Shaping a minibinder against a Crinkler effector domain

The surface our binder covers is a patch of helices and loops, with hydrophobic side chains bordered by polar and charged ones. It belongs to a Crinkler effector protein N-terminal domain-containing protein from Agaricales. The binder, 85 residues long, lays two helices against it.

Here is the target: MKLNCLIEGESDVFVVPVGPEDVVSDLKKSIQSERVLGSLKDIDPHTLALWKPKNLNLIAAKPRNALVEHIGFLGDELSKFADELEAVDSVFSIFSTQPLRDYIHIIVKVPRTSE

And here is the starting design: SLDRQERRLKKLENKYSKKGDKQFKILERLTALIDNSSSKKEKKKLEKEKKKVKKVLAPINKKLFKVIMKLVIVYRAQKREAANN

All the structures are computed, and each mutation's effect is inferred from a predicted interface, not measured. Mutations are always in the binder. We compare each mutant with the reference, the best design so far, beginning with the starting design.

Mutant 1 is D21E/Y75N. D21, in the first helix, grazes the target's N57, while Y75, in the second, rests against the target's E77 and K80. The mutant is predicted to bind less tightly than the reference. E21 reaches the target's L56, and the binder's R76 gains a salt bridge to E77, but N75 hardly meets K80. Losing the ring's broad surface may outweigh those gains.

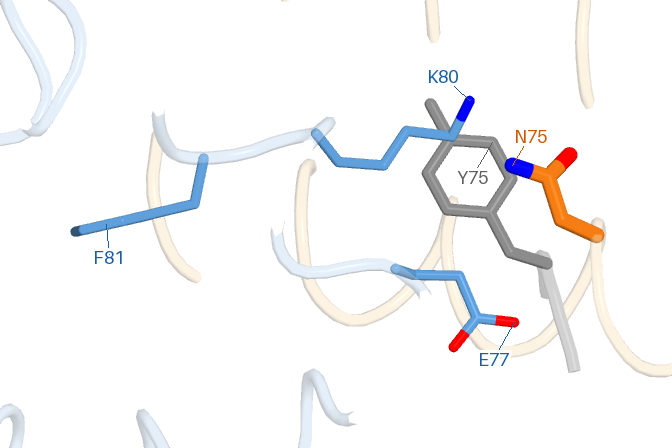
Y75N beside the target's E77, K80 and F81, with the old side chain in gray, the new one in orange and target residues in blue. Throughout, dashed lines are the polar contacts of just the one model drawn; the text follows the consensus of the predictions, so the two can differ.

Mutant 2 is E13A/R76Q. E13, in the first helix, only brushes the target's F81. R76, in the second, hydrogen-bonds to the backbone of the target's F73 and L74. As a result of these mutations, much of the predicted affinity is lost. The model finds no reliable placement for the binder. Glutamine is shorter than arginine and uncharged, so it may serve that backbone poorly, though E13A could contribute.

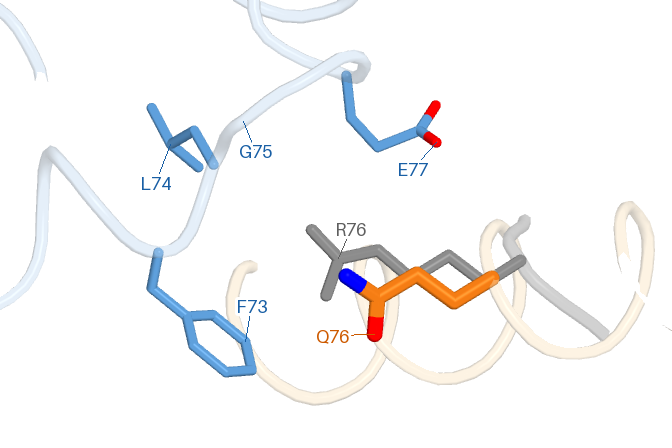
R76Q with the target's F73, L74, G75 and E77.

Mutant 3 is L57I/R76Y. The binder's L57, in the second helix, lightly touches the target's N57 and Y103, and R76 holds the backbone of target F73 and L74. Versus the reference, this pair is predicted to bind far worse. Again we have no trustworthy complex to inspect. A rigid tyrosine probably cannot reproduce arginine's hydrogen bonds, and isoleucine's branching may also suit the helix less well.

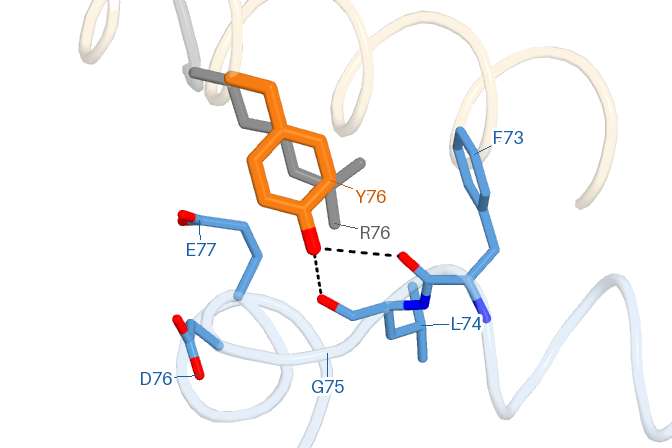
R76Y near the target's F73, L74, D76 and E77.

Mutant 4 is L57K/L71F. L57 sits at the edge of the target's N57 and Y103, and L71, in the second helix, lies against the target's F81. With these installed, we expect a greatly inferior binder. Its position on the target becomes uncertain. Phenylalanine may fit badly beside F81, or the new charge may be unwelcome; we cannot separate the two.

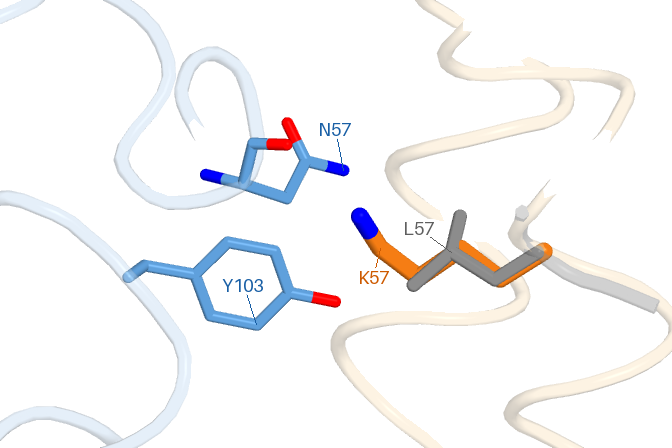
L57K, laid onto the earlier design's pose, with the target's N57 and Y103.

Mutant 5 is I68F alone. I68, in the second helix, sits against the target's L58 and F81. For this mutant, the predicted strength of binding shrinks sharply. F68 keeps both partners and the binder's N61 now leans on target N57, but the binder's L64 loses target L58. The ring is probably too bulky here and disturbs the neighboring packing.

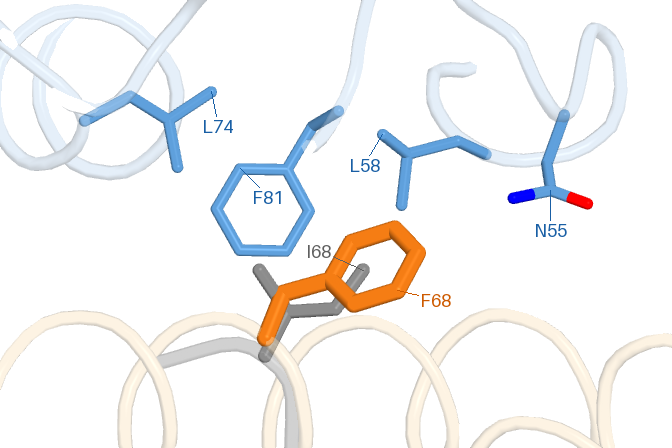
I68F among the target's N55, L58, L74 and F81.

Mutant 6 is K54R/L71G. K54, in the second helix, forms a salt bridge with the target's D102, and L71 contacts target F81. The modelled complex is much less tight than the reference. No dependable pose emerges. Arginine preserves the charge, whereas glycine removes a hydrophobic side chain and tends to destabilize helices, so L71G is the likelier cause.

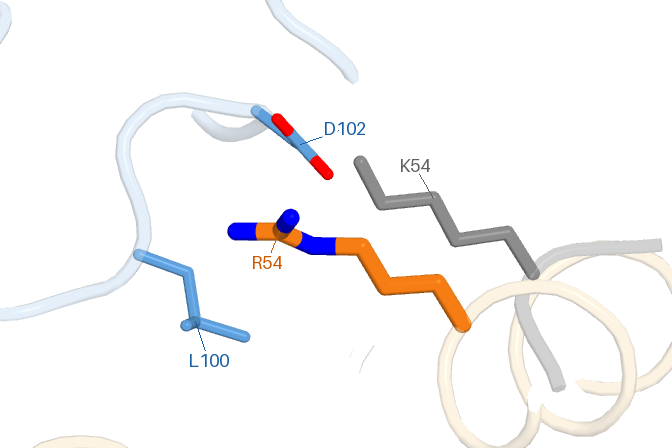
K54R beside the target's L100 and D102.

Mutant 7 is E13Y/F65S. E13 barely reaches target F81, while F65, in the second helix, covers the target's L58, I59 and H70. As a result of this pair, predicted affinity is gained, and it becomes our reference. Y13 packs against F81, S65 just skims the target's N65 and L67, and the binder's L27 picks up target Y103. An aromatic partner plausibly suits F81 better than a carboxylate does, and serine may relieve crowding. Neither is tested alone, so neither gets sole credit.

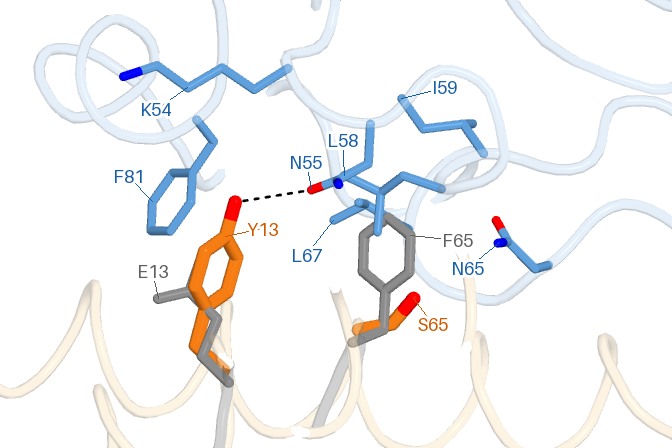
F65S and E13Y, with target residues including L58, I59, N65, L67 and F81.

Mutant 8 is E28Y/L57E. E28, in the first helix, rests on the target's L100, and L57 now packs against target Y103. Versus the new reference, the mutant is predicted to bind worse. Y28 hydrogen-bonds to target T97, and E57 to Y103. However, the binder's G20 loses its backbone hydrogen bond to target N57, and the binder's F24 loses N57 and Y103. The new polar contacts seem to come at the expense of the first helix's fit.

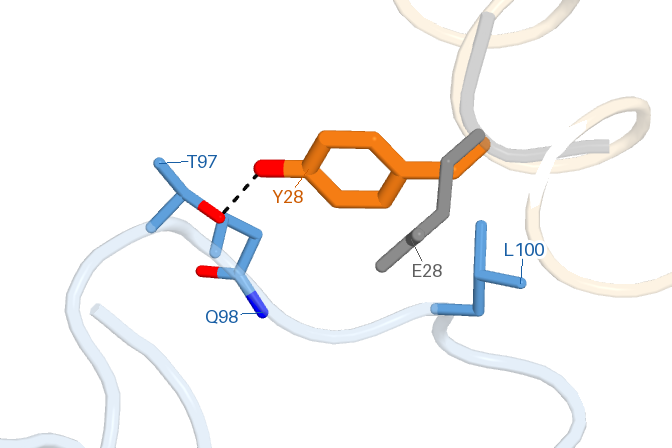
E28Y with the target's T97, Q98 and L100.

Mutant 9 is F24Q/R76N. F24, in the first helix, nestles among the target's L56, N57, L100 and Y103, while R76 bonds to the backbone of target F73 and L74. With both mutations installed, the binder is predicted to be far inferior. The model cannot settle on a complex. Glutamine gives up a broad hydrophobic face and asparagine lacks arginine's reach, so either could be responsible.

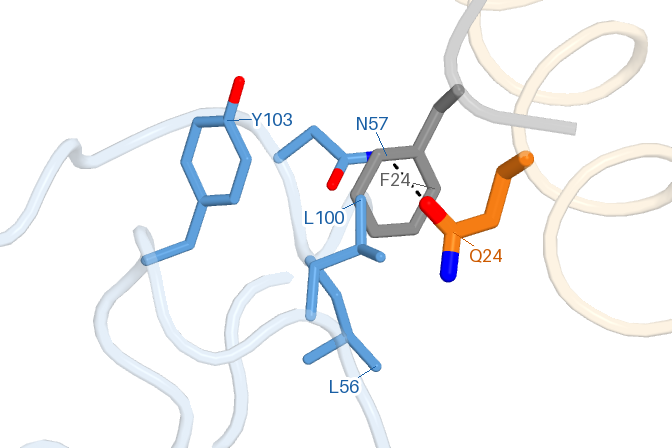
F24Q among the target's L56, N57, L100 and Y103.

Mutant 10 is L27A/K79R. L27, in the first helix, touches the target's L100 and Y103, and K79, in the second, pairs with target E77. Here the computed strength of binding shrinks. A27 keeps only L100, which the binder's E28 and T31 both lose, and the G20 hydrogen bond goes too. R79 retains the salt bridge but comes near the target's positive K80. Thinner packing and charge repulsion are both plausible costs.

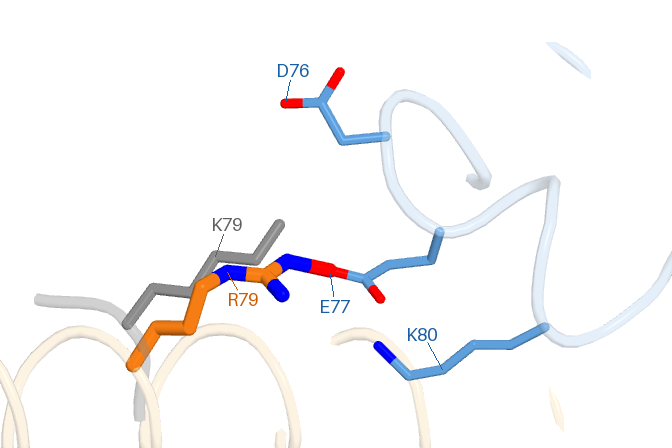
K79R near the target's D76, E77 and K80.

Mutant 11 is G20A/L64Y. G20, in the first helix, makes its backbone hydrogen bond to target N57, and L64, in the second, contacts target L58. This complex is predicted to be much less tight than the reference. A20 scarcely touches N57, and Y64 lies against target N55 instead of L58. The binder's N61 loses its bond to the N57 backbone, and L27 loses target Y103. Added bulk at either position may keep this target loop from sitting close.

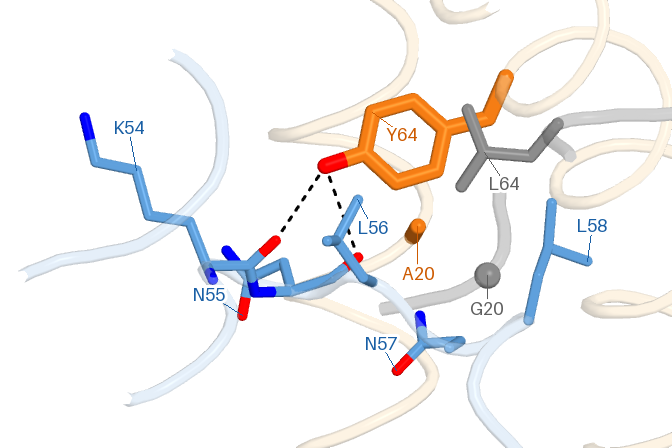
L64Y and G20A along the target's K54, N55, L56, N57 and L58.

Mutant 12 is L12K. L12, in the first helix, has no steady contact with the target. As a result of this mutation, predicted affinity is lost. K12 makes no steady contact either, yet the binder's G20 and L27 lose target N57 and Y103, respectively. The effect appears indirect, and the contacts do not tell us how it arises.

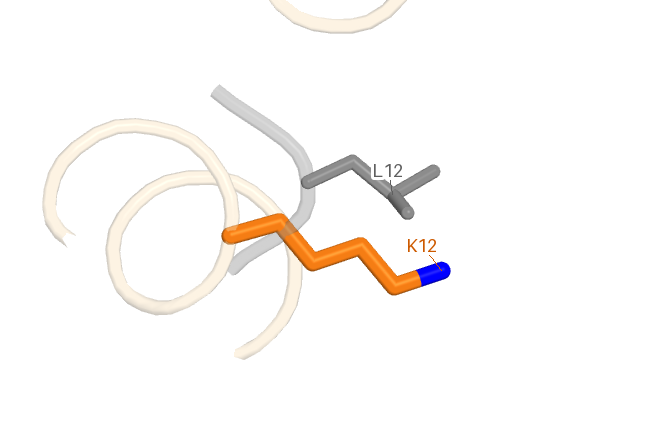
L12K, with no target residue close enough to be drawn.

Mutant 13 is S17A/R76E. S17, in the first helix, hydrogen-bonds to the target's N55, and R76 to the backbone of target F73 and L74. Versus the reference, we expect far worse binding. A17 only grazes N55, and E76 puts a negative charge near target E77. The binder's N61 gains a bond to target N57, but G20 loses its own, and the binder's M69 loses target H70. Removing two hydrogen-bond donors while adding repulsion likely explains the drop.

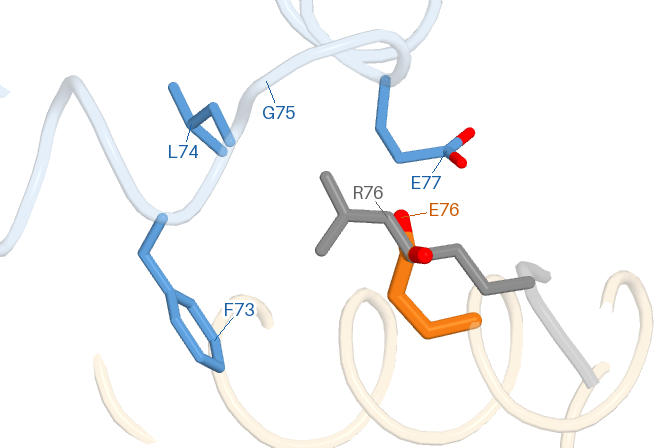
R76E beside the target's F73, L74, G75 and E77.

Mutant 14 is Y75K alone. Y75 lies against the target's E77 and K80. With lysine installed, the prediction is a greatly inferior binder. It has no convincing pose on the target. Lysine might pair with E77, but could also repel K80. Taken with Y75N, this suggests that the site favors the flat, uncharged ring.

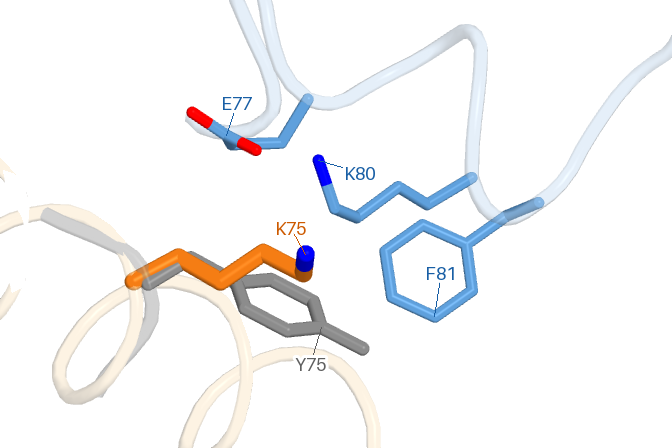
Y75K, laid onto the earlier design's pose, with the target's E77, K80 and F81.

Mutant 15 is E28Y, this time by itself. E28 rests on target L100. For this mutant, the predicted strength of binding shrinks. Y28 touches both L56 and L100 of the target. The binder's N61 now packs against target N57, but both it and G20 lose their hydrogen bonds to that residue. As in mutant 8, the ring finds new contacts while apparently unsettling the fit around N57.

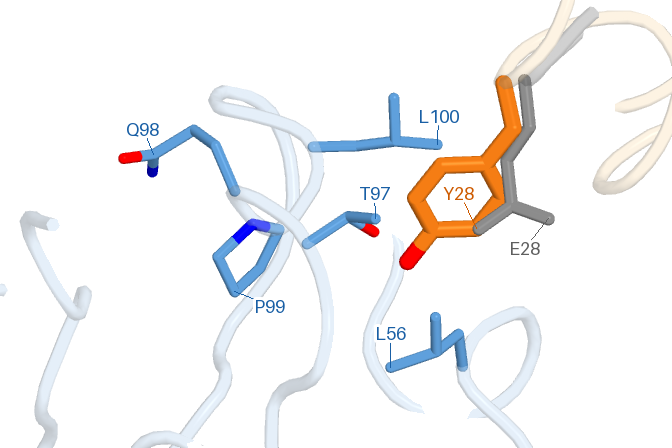
E28Y with target residues including L56, T97 and L100.

Mutant 16 is I68V. I68 contacts the target's L58 and F81. The complex is predicted to be tighter than the reference, so we carry I68V forward with E13Y/F65S. V68 keeps F81 and trades L58 for target L67, which the binder's M69 also reaches. The binder's N61 gains hydrogen bonds to target N65 and the L58 backbone, although L27 loses target Y103. A smaller side chain probably lets the helix settle closer, which fits what we saw with the larger phenylalanine.

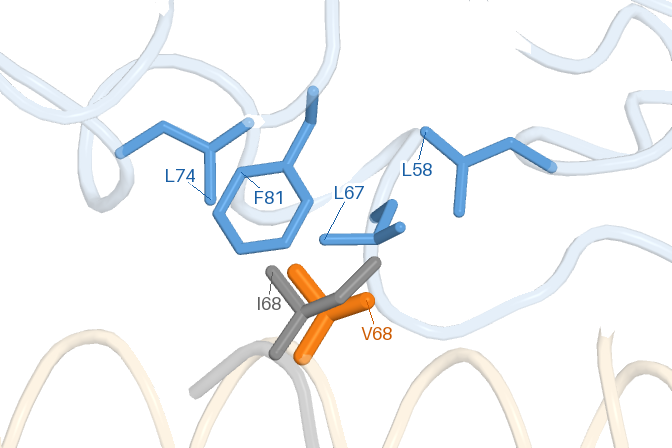
I68V among the target's L58, L67, L74 and F81.

Mutant 17 is V72Q. V72, in the second helix, is tucked against the target's F73, L74 and E77. As a result of this one mutation, predicted affinity falls steeply. The model no longer places the binder with confidence. A longer, polar side chain likely fits poorly in this largely hydrophobic spot.

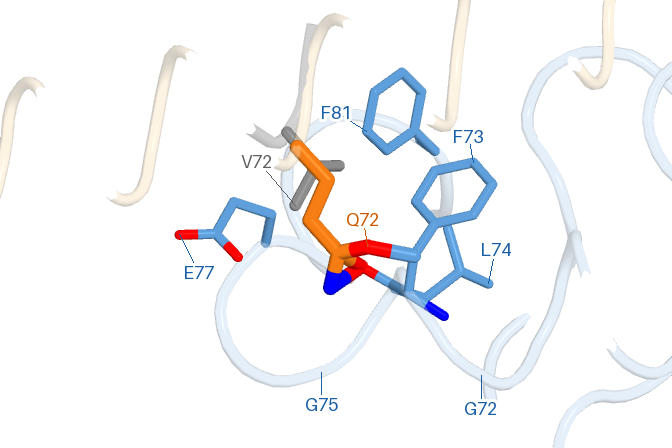
V72Q with target residues including F73, L74, E77 and F81.

Mutant 18 is L71F/K79R. L71 lies on target F81, and K79 bridges to target E77. Versus the reference, the pair is predicted to bind far worse. No reliable complex results. K79R still allowed a pose in mutant 10, whereas both mutants carrying L71F lack one. That points toward the phenylalanine, without isolating it.

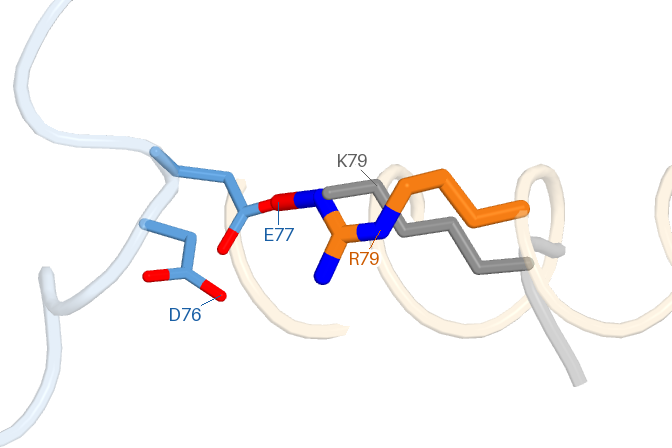
K79R beside the target's D76 and E77.

Mutant 19 is A58I/M69F, both in the second helix. A58 barely meets the target's P63, while M69 touches the target's L67, H70 and F73. With these installed, we expect a superior binder, and both are kept. I58 packs against P63, and F69 adds target A66 to methionine's partners. The binder's N61 and S65 each gain a hydrogen bond to target N65, while V68 loses L67. Larger hydrophobic side chains seem to fill available space here, though we cannot divide the credit.

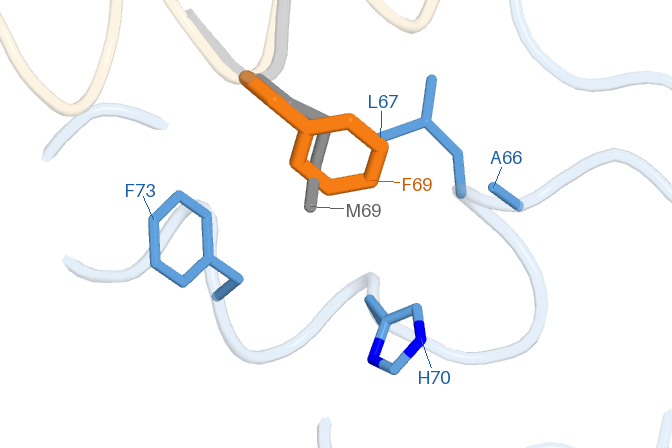
M69F against the target's A66, L67, H70 and F73.

That makes mutant 19 the best design overall. It carries E13Y/A58I/F65S/I68V/M69F, has a confidently modelled interface, and is predicted to bind far better than the starting design.

Here is its sequence: SLDRQERRLKKLYNKYSKKGDKQFKILERLTALIDNSSSKKEKKKLEKEKKKVKKVLIPINKKLSKVVFKLVIVYRAQKREAANN

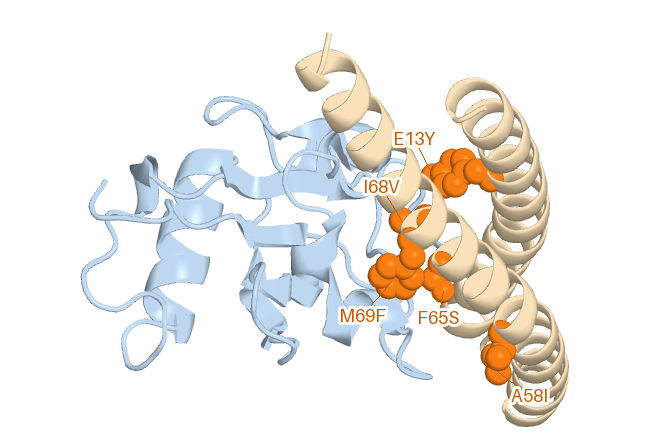
The whole final complex, with the target in pale blue, the binder in pale orange and the side chains that differ from the start as orange spheres.

So what does this target want from a binder? The predictions favor hydrophobic side chains sized to their sites. Around the target's F81, that means tyrosine at binder position 13, valine at 68 and leucine at 71. It means valine at 72 against target F73 and L74, phenylalanine at 69 across A66, L67, H70 and F73, isoleucine at 58 on P63, and leucine at 64 on L58. On the first helix, the binder's F24 and L27 cover target L100. Several of these preferences rest on paired mutations and remain tentative.

Around that packing, the predictions favor keeping the polar contacts. The binder's S17 bonds to target N55, G20 and N61 to target N57, and N61 and S65 to target N65. The binder's R76 reaches the target's F73 backbone, and every mutant replacing it fares far worse, though always with a second mutation. Lysines at 54 and 79 meet target D102 and E77, and tyrosine at 75 rests on E77 and K80.

The predictions argue against rings at binder positions 28 and 68, and probably 64 and 71, against glutamine at 72, and against lysine at 12 or 75. Above all, they favor a close fit to the target's loop around N57, whose hydrogen bonds to the binder are repeatedly lost in mutants expected to bind more weakly.